Improving a minibinder against a Pseudomonas four-helix bundle domain

The target is an MCP four helix bundle domain-containing protein from Pseudomonas, and the sequence used here may be just one domain of it.

Target sequence: MQNNWMQRVRILALANASLDRFRLGEMAHILSASDADMQTYEDKSAGRLKSVKEQLAQYAALLRTPEEKSRLDVFNQSLEGYAKNHTEMLKRSRSGDKAGARDFLNSIRESYEQMTKNFDQLIDLANKGAELAGQTSVAAYQ

The site lies on the target's helices. A hydrophobic strip of Leu24, Met27, Ala28, Leu31 and Leu105 is bordered by polar residues, including Asn16, Asp20, Arg21, Arg102, Arg109 and Asp120. The binder, 65 residues long, meets it with its first and third helices.

Starting binder: DDDDDDDDRRRRRRDRESLDALKDLLLELMKKIVSPRDQKTMAERIEQVDNDPQLAAVIKEIAEN

All structures and outcomes below are computed, so they are plausible predictions that no measurement has confirmed. Each mutant is made from the best design so far and compared with it.

Mutant 1. K32E reverses a charge on the binder's first helix, where Lys32 lies against the target's Asp20 and forms a salt bridge with it. The mutant is predicted to bind worse. Glu32 still touches Asp20, but the salt bridge is gone, and an acid probably makes a poor neighbor for another acid. Lysine stays.

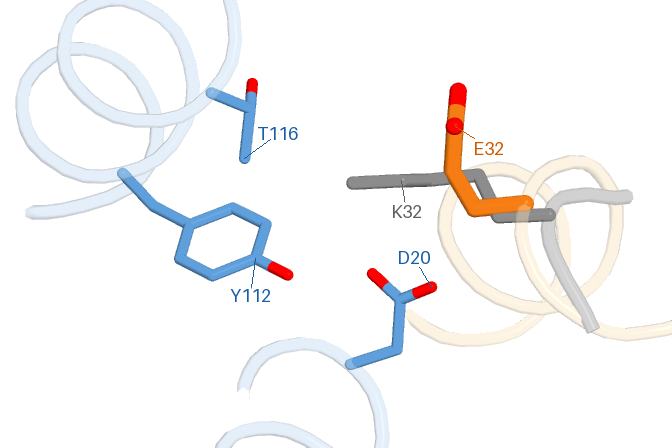
K32E near the target's Asp20, Tyr112 and Thr116, with the old side chain in gray, the new one in orange and target residues in blue. These views use one predicted model apiece and draw its polar contacts as dashes; the description keeps to bonds found in a majority of the models.

Mutant 2. D52A changes the binder's Asp52, at the start of the third helix, which touches the target's Leu31 and forms a salt bridge with Arg102. Predicted binding is greatly reduced, and the mutation is dropped. Ala52 only grazes Leu31 and has no link to Arg102. It also has no polar group of any kind, which may matter at the start of a helix, where a side-chain oxygen often caps the exposed backbone.

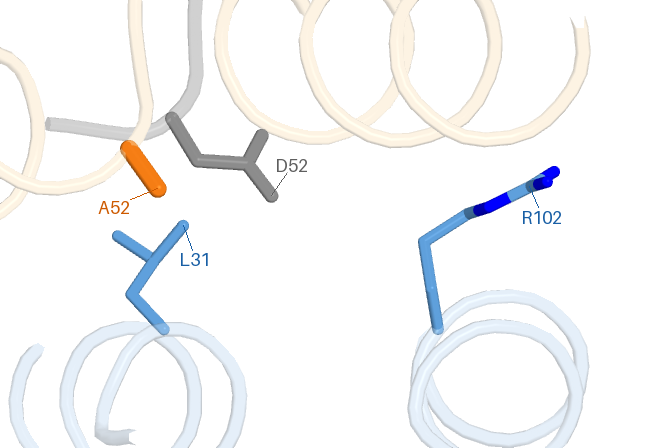
D52A beside the target's Leu31 and Arg102.

Mutant 3. K32R swaps the lysine paired with the target's Asp20 for another basic residue. It outperforms the starting design in silico and becomes the best design so far. Arg32 keeps the Asp20 salt bridge, adds a bridge to Asp120, hydrogen-bonds to Asn16 and rests against Thr116. Its broad guanidinium group can engage several partners at once, which likely outweighs a contact lost between the binder's Leu22 and the target's Met27.

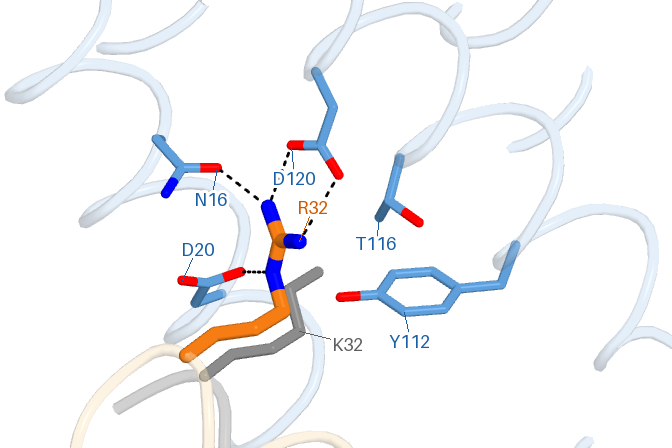
K32R among the target's Asn16, Asp20, Tyr112, Thr116 and Asp120.

Mutant 4. S18N enlarges the binder's Ser18, a first-helix residue that now rests against the target's Arg102. Predicted binding is essentially unchanged. Asn18 touches the same arginine and adds nothing new, so either small polar residue seems adequate. Serine is retained.

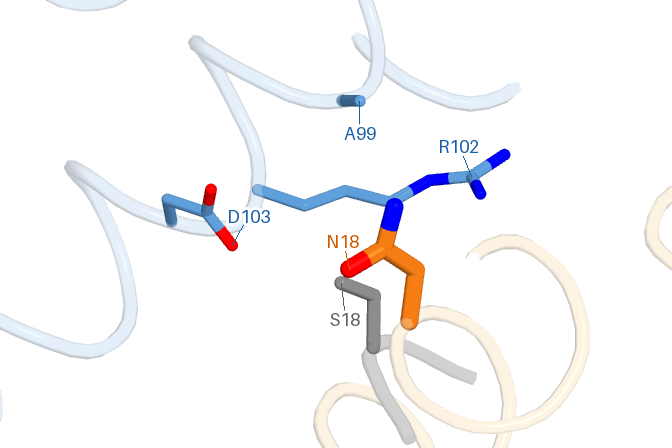
S18N near the target's Ala99, Arg102 and Asp103.

Mutant 5. I59F puts an aromatic ring on the third helix, where the binder's Ile59 sits against the target's Leu24 and Met27. This mutant scores far below the best design so far and is discarded. No reliable bound arrangement emerges, so its contacts cannot be described. The ring may simply be too bulky for the space between the helices.

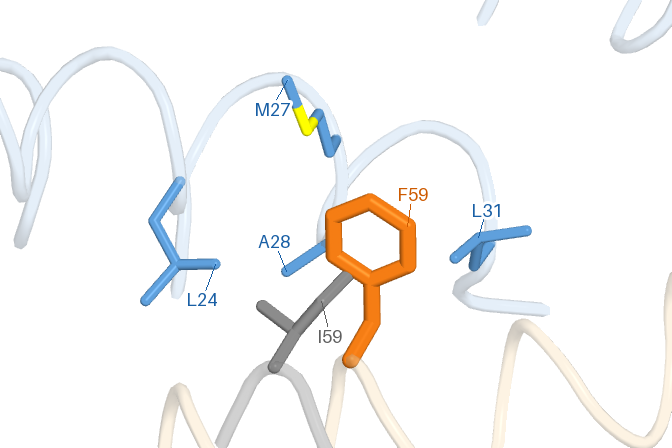
I59F by the target's Leu24, Met27, Ala28 and Leu31.

Mutant 6. I33E introduces an acid on the first helix in place of the binder's Ile33, which contacts the target's Asp20 and Leu24. It is predicted to bind much worse and is not kept. Glu33 forms a salt bridge with Arg21, but it leaves Leu24 and sits close to the like-charged Asp20. The binder's Glu28 also ends up near the target's Glu113. The new bridge apparently cannot repay the repulsion and the lost hydrophobic contact.

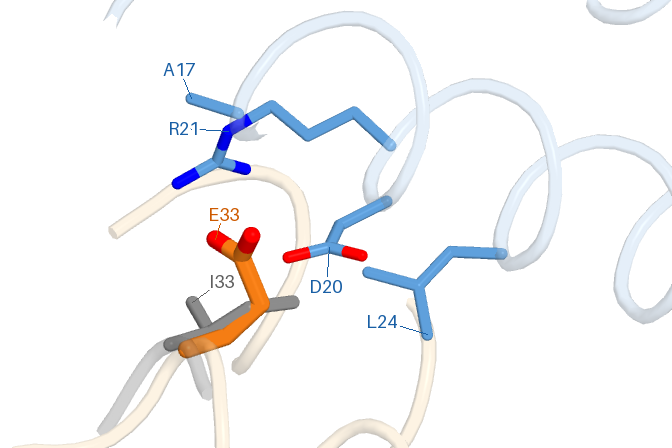
I33E with the target's Ala17, Asp20, Arg21 and Leu24.

Mutant 7. A56I adds bulk to the binder's Ala56, which touches the target's Leu31 from the third helix. The two designs come out about level in silico. Ile56 contacts Leu31 and gains no other partner, suggesting that there is room for the extra carbons but little for them to do. Alanine remains.

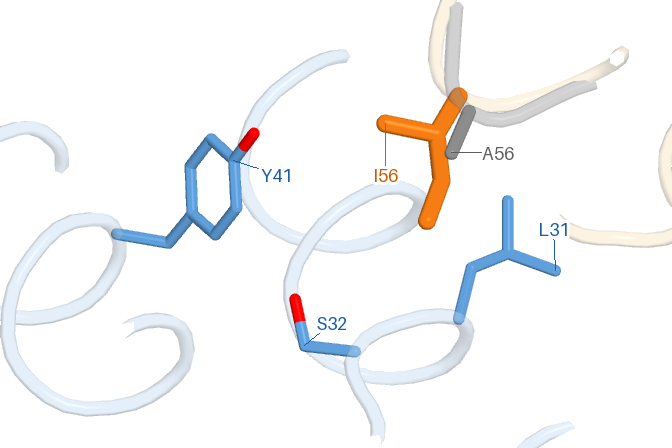
A56I near the target's Leu31, Ser32 and Tyr41.

Mutant 8. I33R places a positive charge where the binder's Ile33 meets the target's Asp20 and Leu24. Predicted binding is sharply reduced, so isoleucine stays. Arg33 touches Asp20 without forming a salt bridge, lies against the like-charged Arg21 and gives up Leu24. Elsewhere, the binder's Ala63 picks up Leu24, while its Asn65 loses a backbone hydrogen bond to Arg21. With an acid and a base side by side on the target, either charge at position 33 probably meets a repelling neighbor.

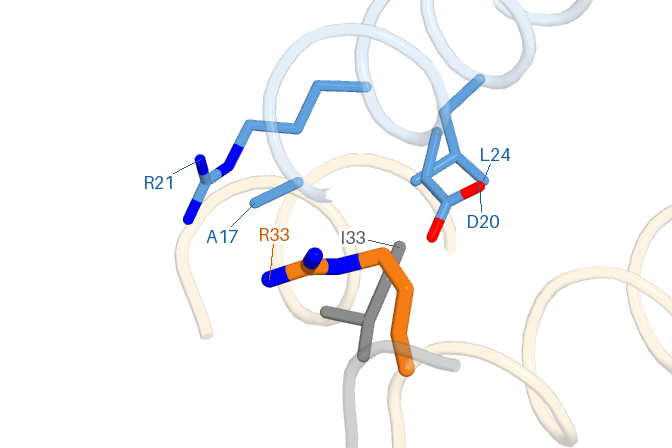
I33R with the target's Ala17, Asp20, Arg21 and Leu24.

Mutant 9. L55E makes a third-helix residue acidic, replacing the binder's Leu55, which lies against the target's Leu31. The mutant underperforms by a wide margin in silico and is set aside. The model finds no dependable placement for it on the target. A likely cause is the cost of taking a carboxylate out of water and pressing it against a leucine.

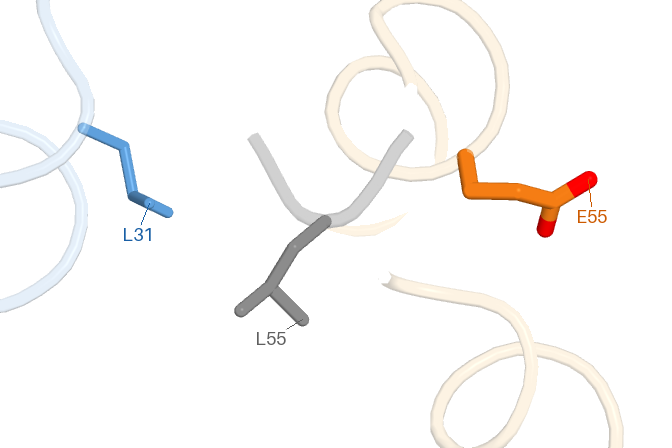
L55E near the target's Leu31, with the mutant overlaid on the earlier design's pose.

Mutant 10. D52S puts a small hydroxyl side chain in place of the binder's Asp52, the partner of the target's Leu31 and Arg102. Predicted binding holds about steady, and aspartate is retained. Ser52 has no salt bridge and hardly reaches Leu31. The binder's Ala21 gains a contact with Arg102, and its Leu29 trades Asp20 for Met27. Since serine and alanine both give up the bridge, its loss alone cannot explain the D52A result. Serine may preserve a helix cap that alanine cannot, though the contacts do not establish this.

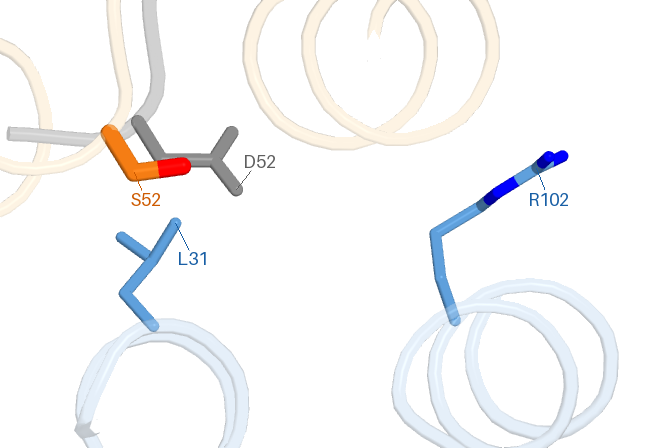
D52S beside the target's Leu31 and Arg102.

Mutant 11. L25M alters the binder's Leu25, on the first helix, which contacts the target's Met27, Leu105 and Arg109. The mutant is predicted to bind better and is carried forward along with K32R. Met25 keeps Met27 and Leu105 and reaches Asn106 instead of Arg109. The binder's Ser18 also regains a hydrogen bond to Arg102, and its Leu22 returns to Met27, both as in the starting design. The flexible, unbranched methionine may let this whole stretch of helix settle more snugly.

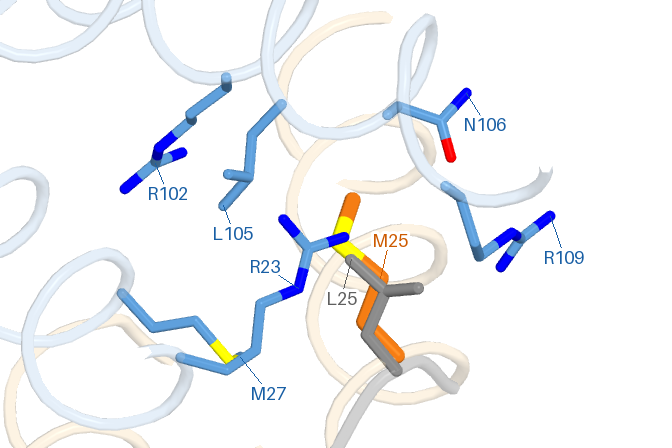
L25M among the target's Arg23, Met27, Arg102, Leu105, Asn106 and Arg109.

Mutant 12. L22I moves the branch point of the binder's Leu22, which lies against the target's Met27 and Arg102. It scores below the best design so far, and leucine stays. Ile22 touches the same residues, but the hydrogen bond from the binder's Ser18 to Arg102 disappears. Branching next to the backbone may shift the local fit enough to disturb that bond.

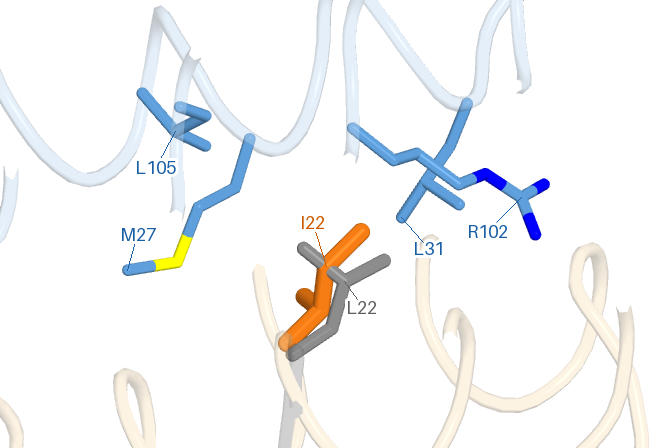
L22I near the target's Met27, Leu31, Arg102 and Leu105.

Mutant 13. M42I changes the binder's Met42, a second-helix residue with no consistent contact with the target. There is no appreciable change in predicted binding. Ile42 also stays clear of the target, so this conservative swap presumably has little bearing on the interface. It is not adopted.

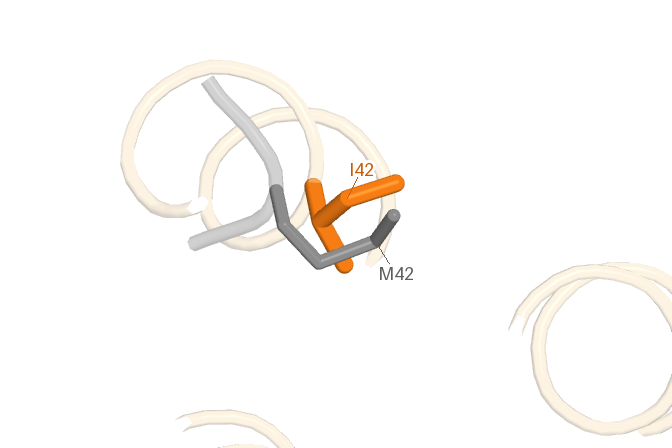
M42I, with no target residue close enough to be drawn.

Mutant 14. I33F offers a larger hydrophobic side chain in place of the binder's Ile33, against the target's Asp20 and Leu24. Predicted binding is reduced, and the mutation is dropped. Phe33 keeps both neighbors, and the binder's Ala21 even gains a backbone hydrogen bond to Arg109, so the contacts do not explain the decline. The ring may fit less neatly than isoleucine, though it appears less disruptive than a charge.

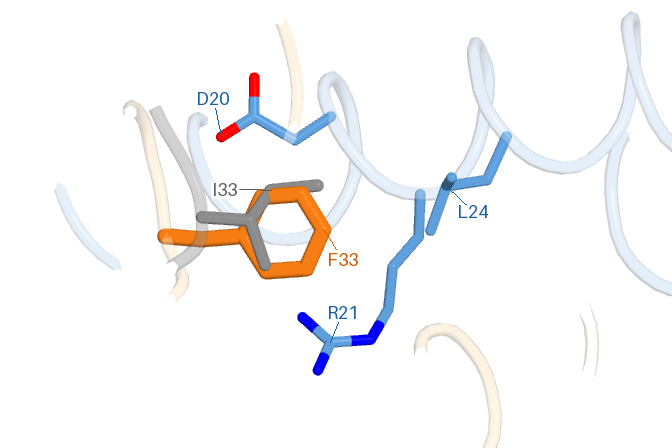
I33F with the target's Asp20, Arg21 and Leu24.

Mutant 15. D52E lengthens the binder's Asp52, which touches the target's Leu31 and pairs with Arg102, while keeping its charge. The mutant underperforms in silico, so aspartate stays. Glu52 preserves both interactions, and the binder's Ser18 gains packing against Arg102, leaving no obvious cause among the contacts. Aspartate and serine both cap helices well, whereas glutamate and alanine do so less well, which would fit all the results at this position.

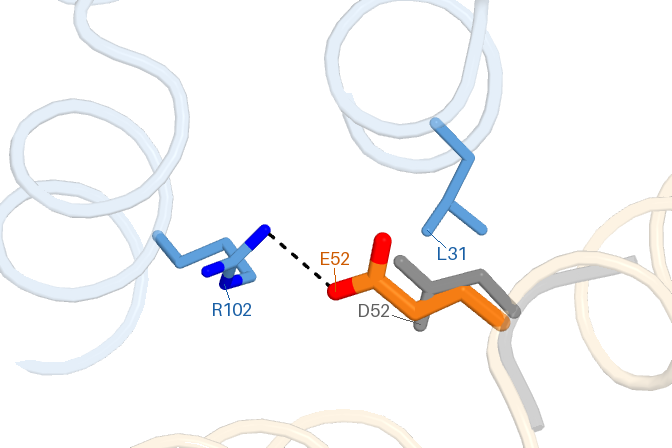
D52E beside the target's Leu31 and Arg102.

Mutant 16. I59T puts a smaller, partly polar residue where the binder's Ile59 meets the target's Leu24 and Met27. It scores about the same as the best design so far and does not replace it. Thr59 leaves Leu24 and contacts Met27, Ala28 and Leu31. The binder's Lys60 gains a hydrogen bond to Ser32, a salt bridge to Asp37 and a contact with Tyr41, while its Asp52 loses touch with Leu31. The third helix seems to shift, with gains and losses roughly cancelling.

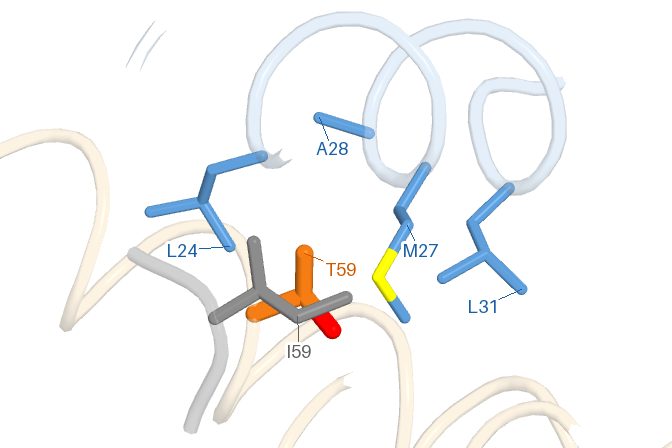
I59T by the target's Leu24, Met27, Ala28 and Leu31.

The best design overall is L25M+K32R. It is predicted to bind better than the starting design, and its interface is modelled with confidence.

Final binder: DDDDDDDDRRRRRRDRESLDALKDMLLELMKRIVSPRDQKTMAERIEQVDNDPQLAAVIKEIAEN

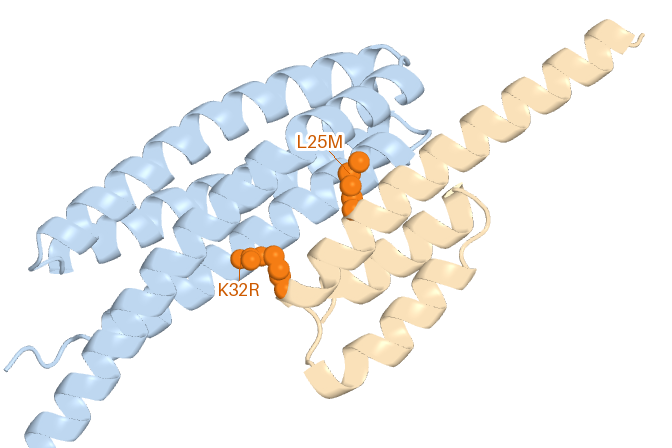
The whole final complex, with the target in pale blue, the binder in pale orange and the side chains changed by L25M+K32R as orange spheres.

For this target, the predictions favor a well-fitted hydrophobic center with matched polar groups at its edges. On the binder's first helix, Leu22, Met25, Leu26, Leu29 and Ile33 cover the target's Leu24, Met27 and Leu105. Shape matters here: methionine is preferred to leucine at 25, leucine to isoleucine at 22, and isoleucine to phenylalanine at 33. Position 32 favors arginine, which spans the target's Asp20 and Asp120, while a small polar residue suits position 18 beside Arg102.

On the binder's third helix, Leu55, Ala56, Ile59 and Ile62 cover the strip from the target's Leu24 to Leu31. Position 56 tolerates a larger hydrophobic residue, and 59 accepts a compact, branched one, either isoleucine or threonine. Position 52 favors a short polar side chain, aspartate or serine, and a salt bridge there is neither necessary nor sufficient. The predictions argue against an acid at 32 or 55, either charge at 33, an aromatic ring at 33 or 59, and alanine or glutamate at 52.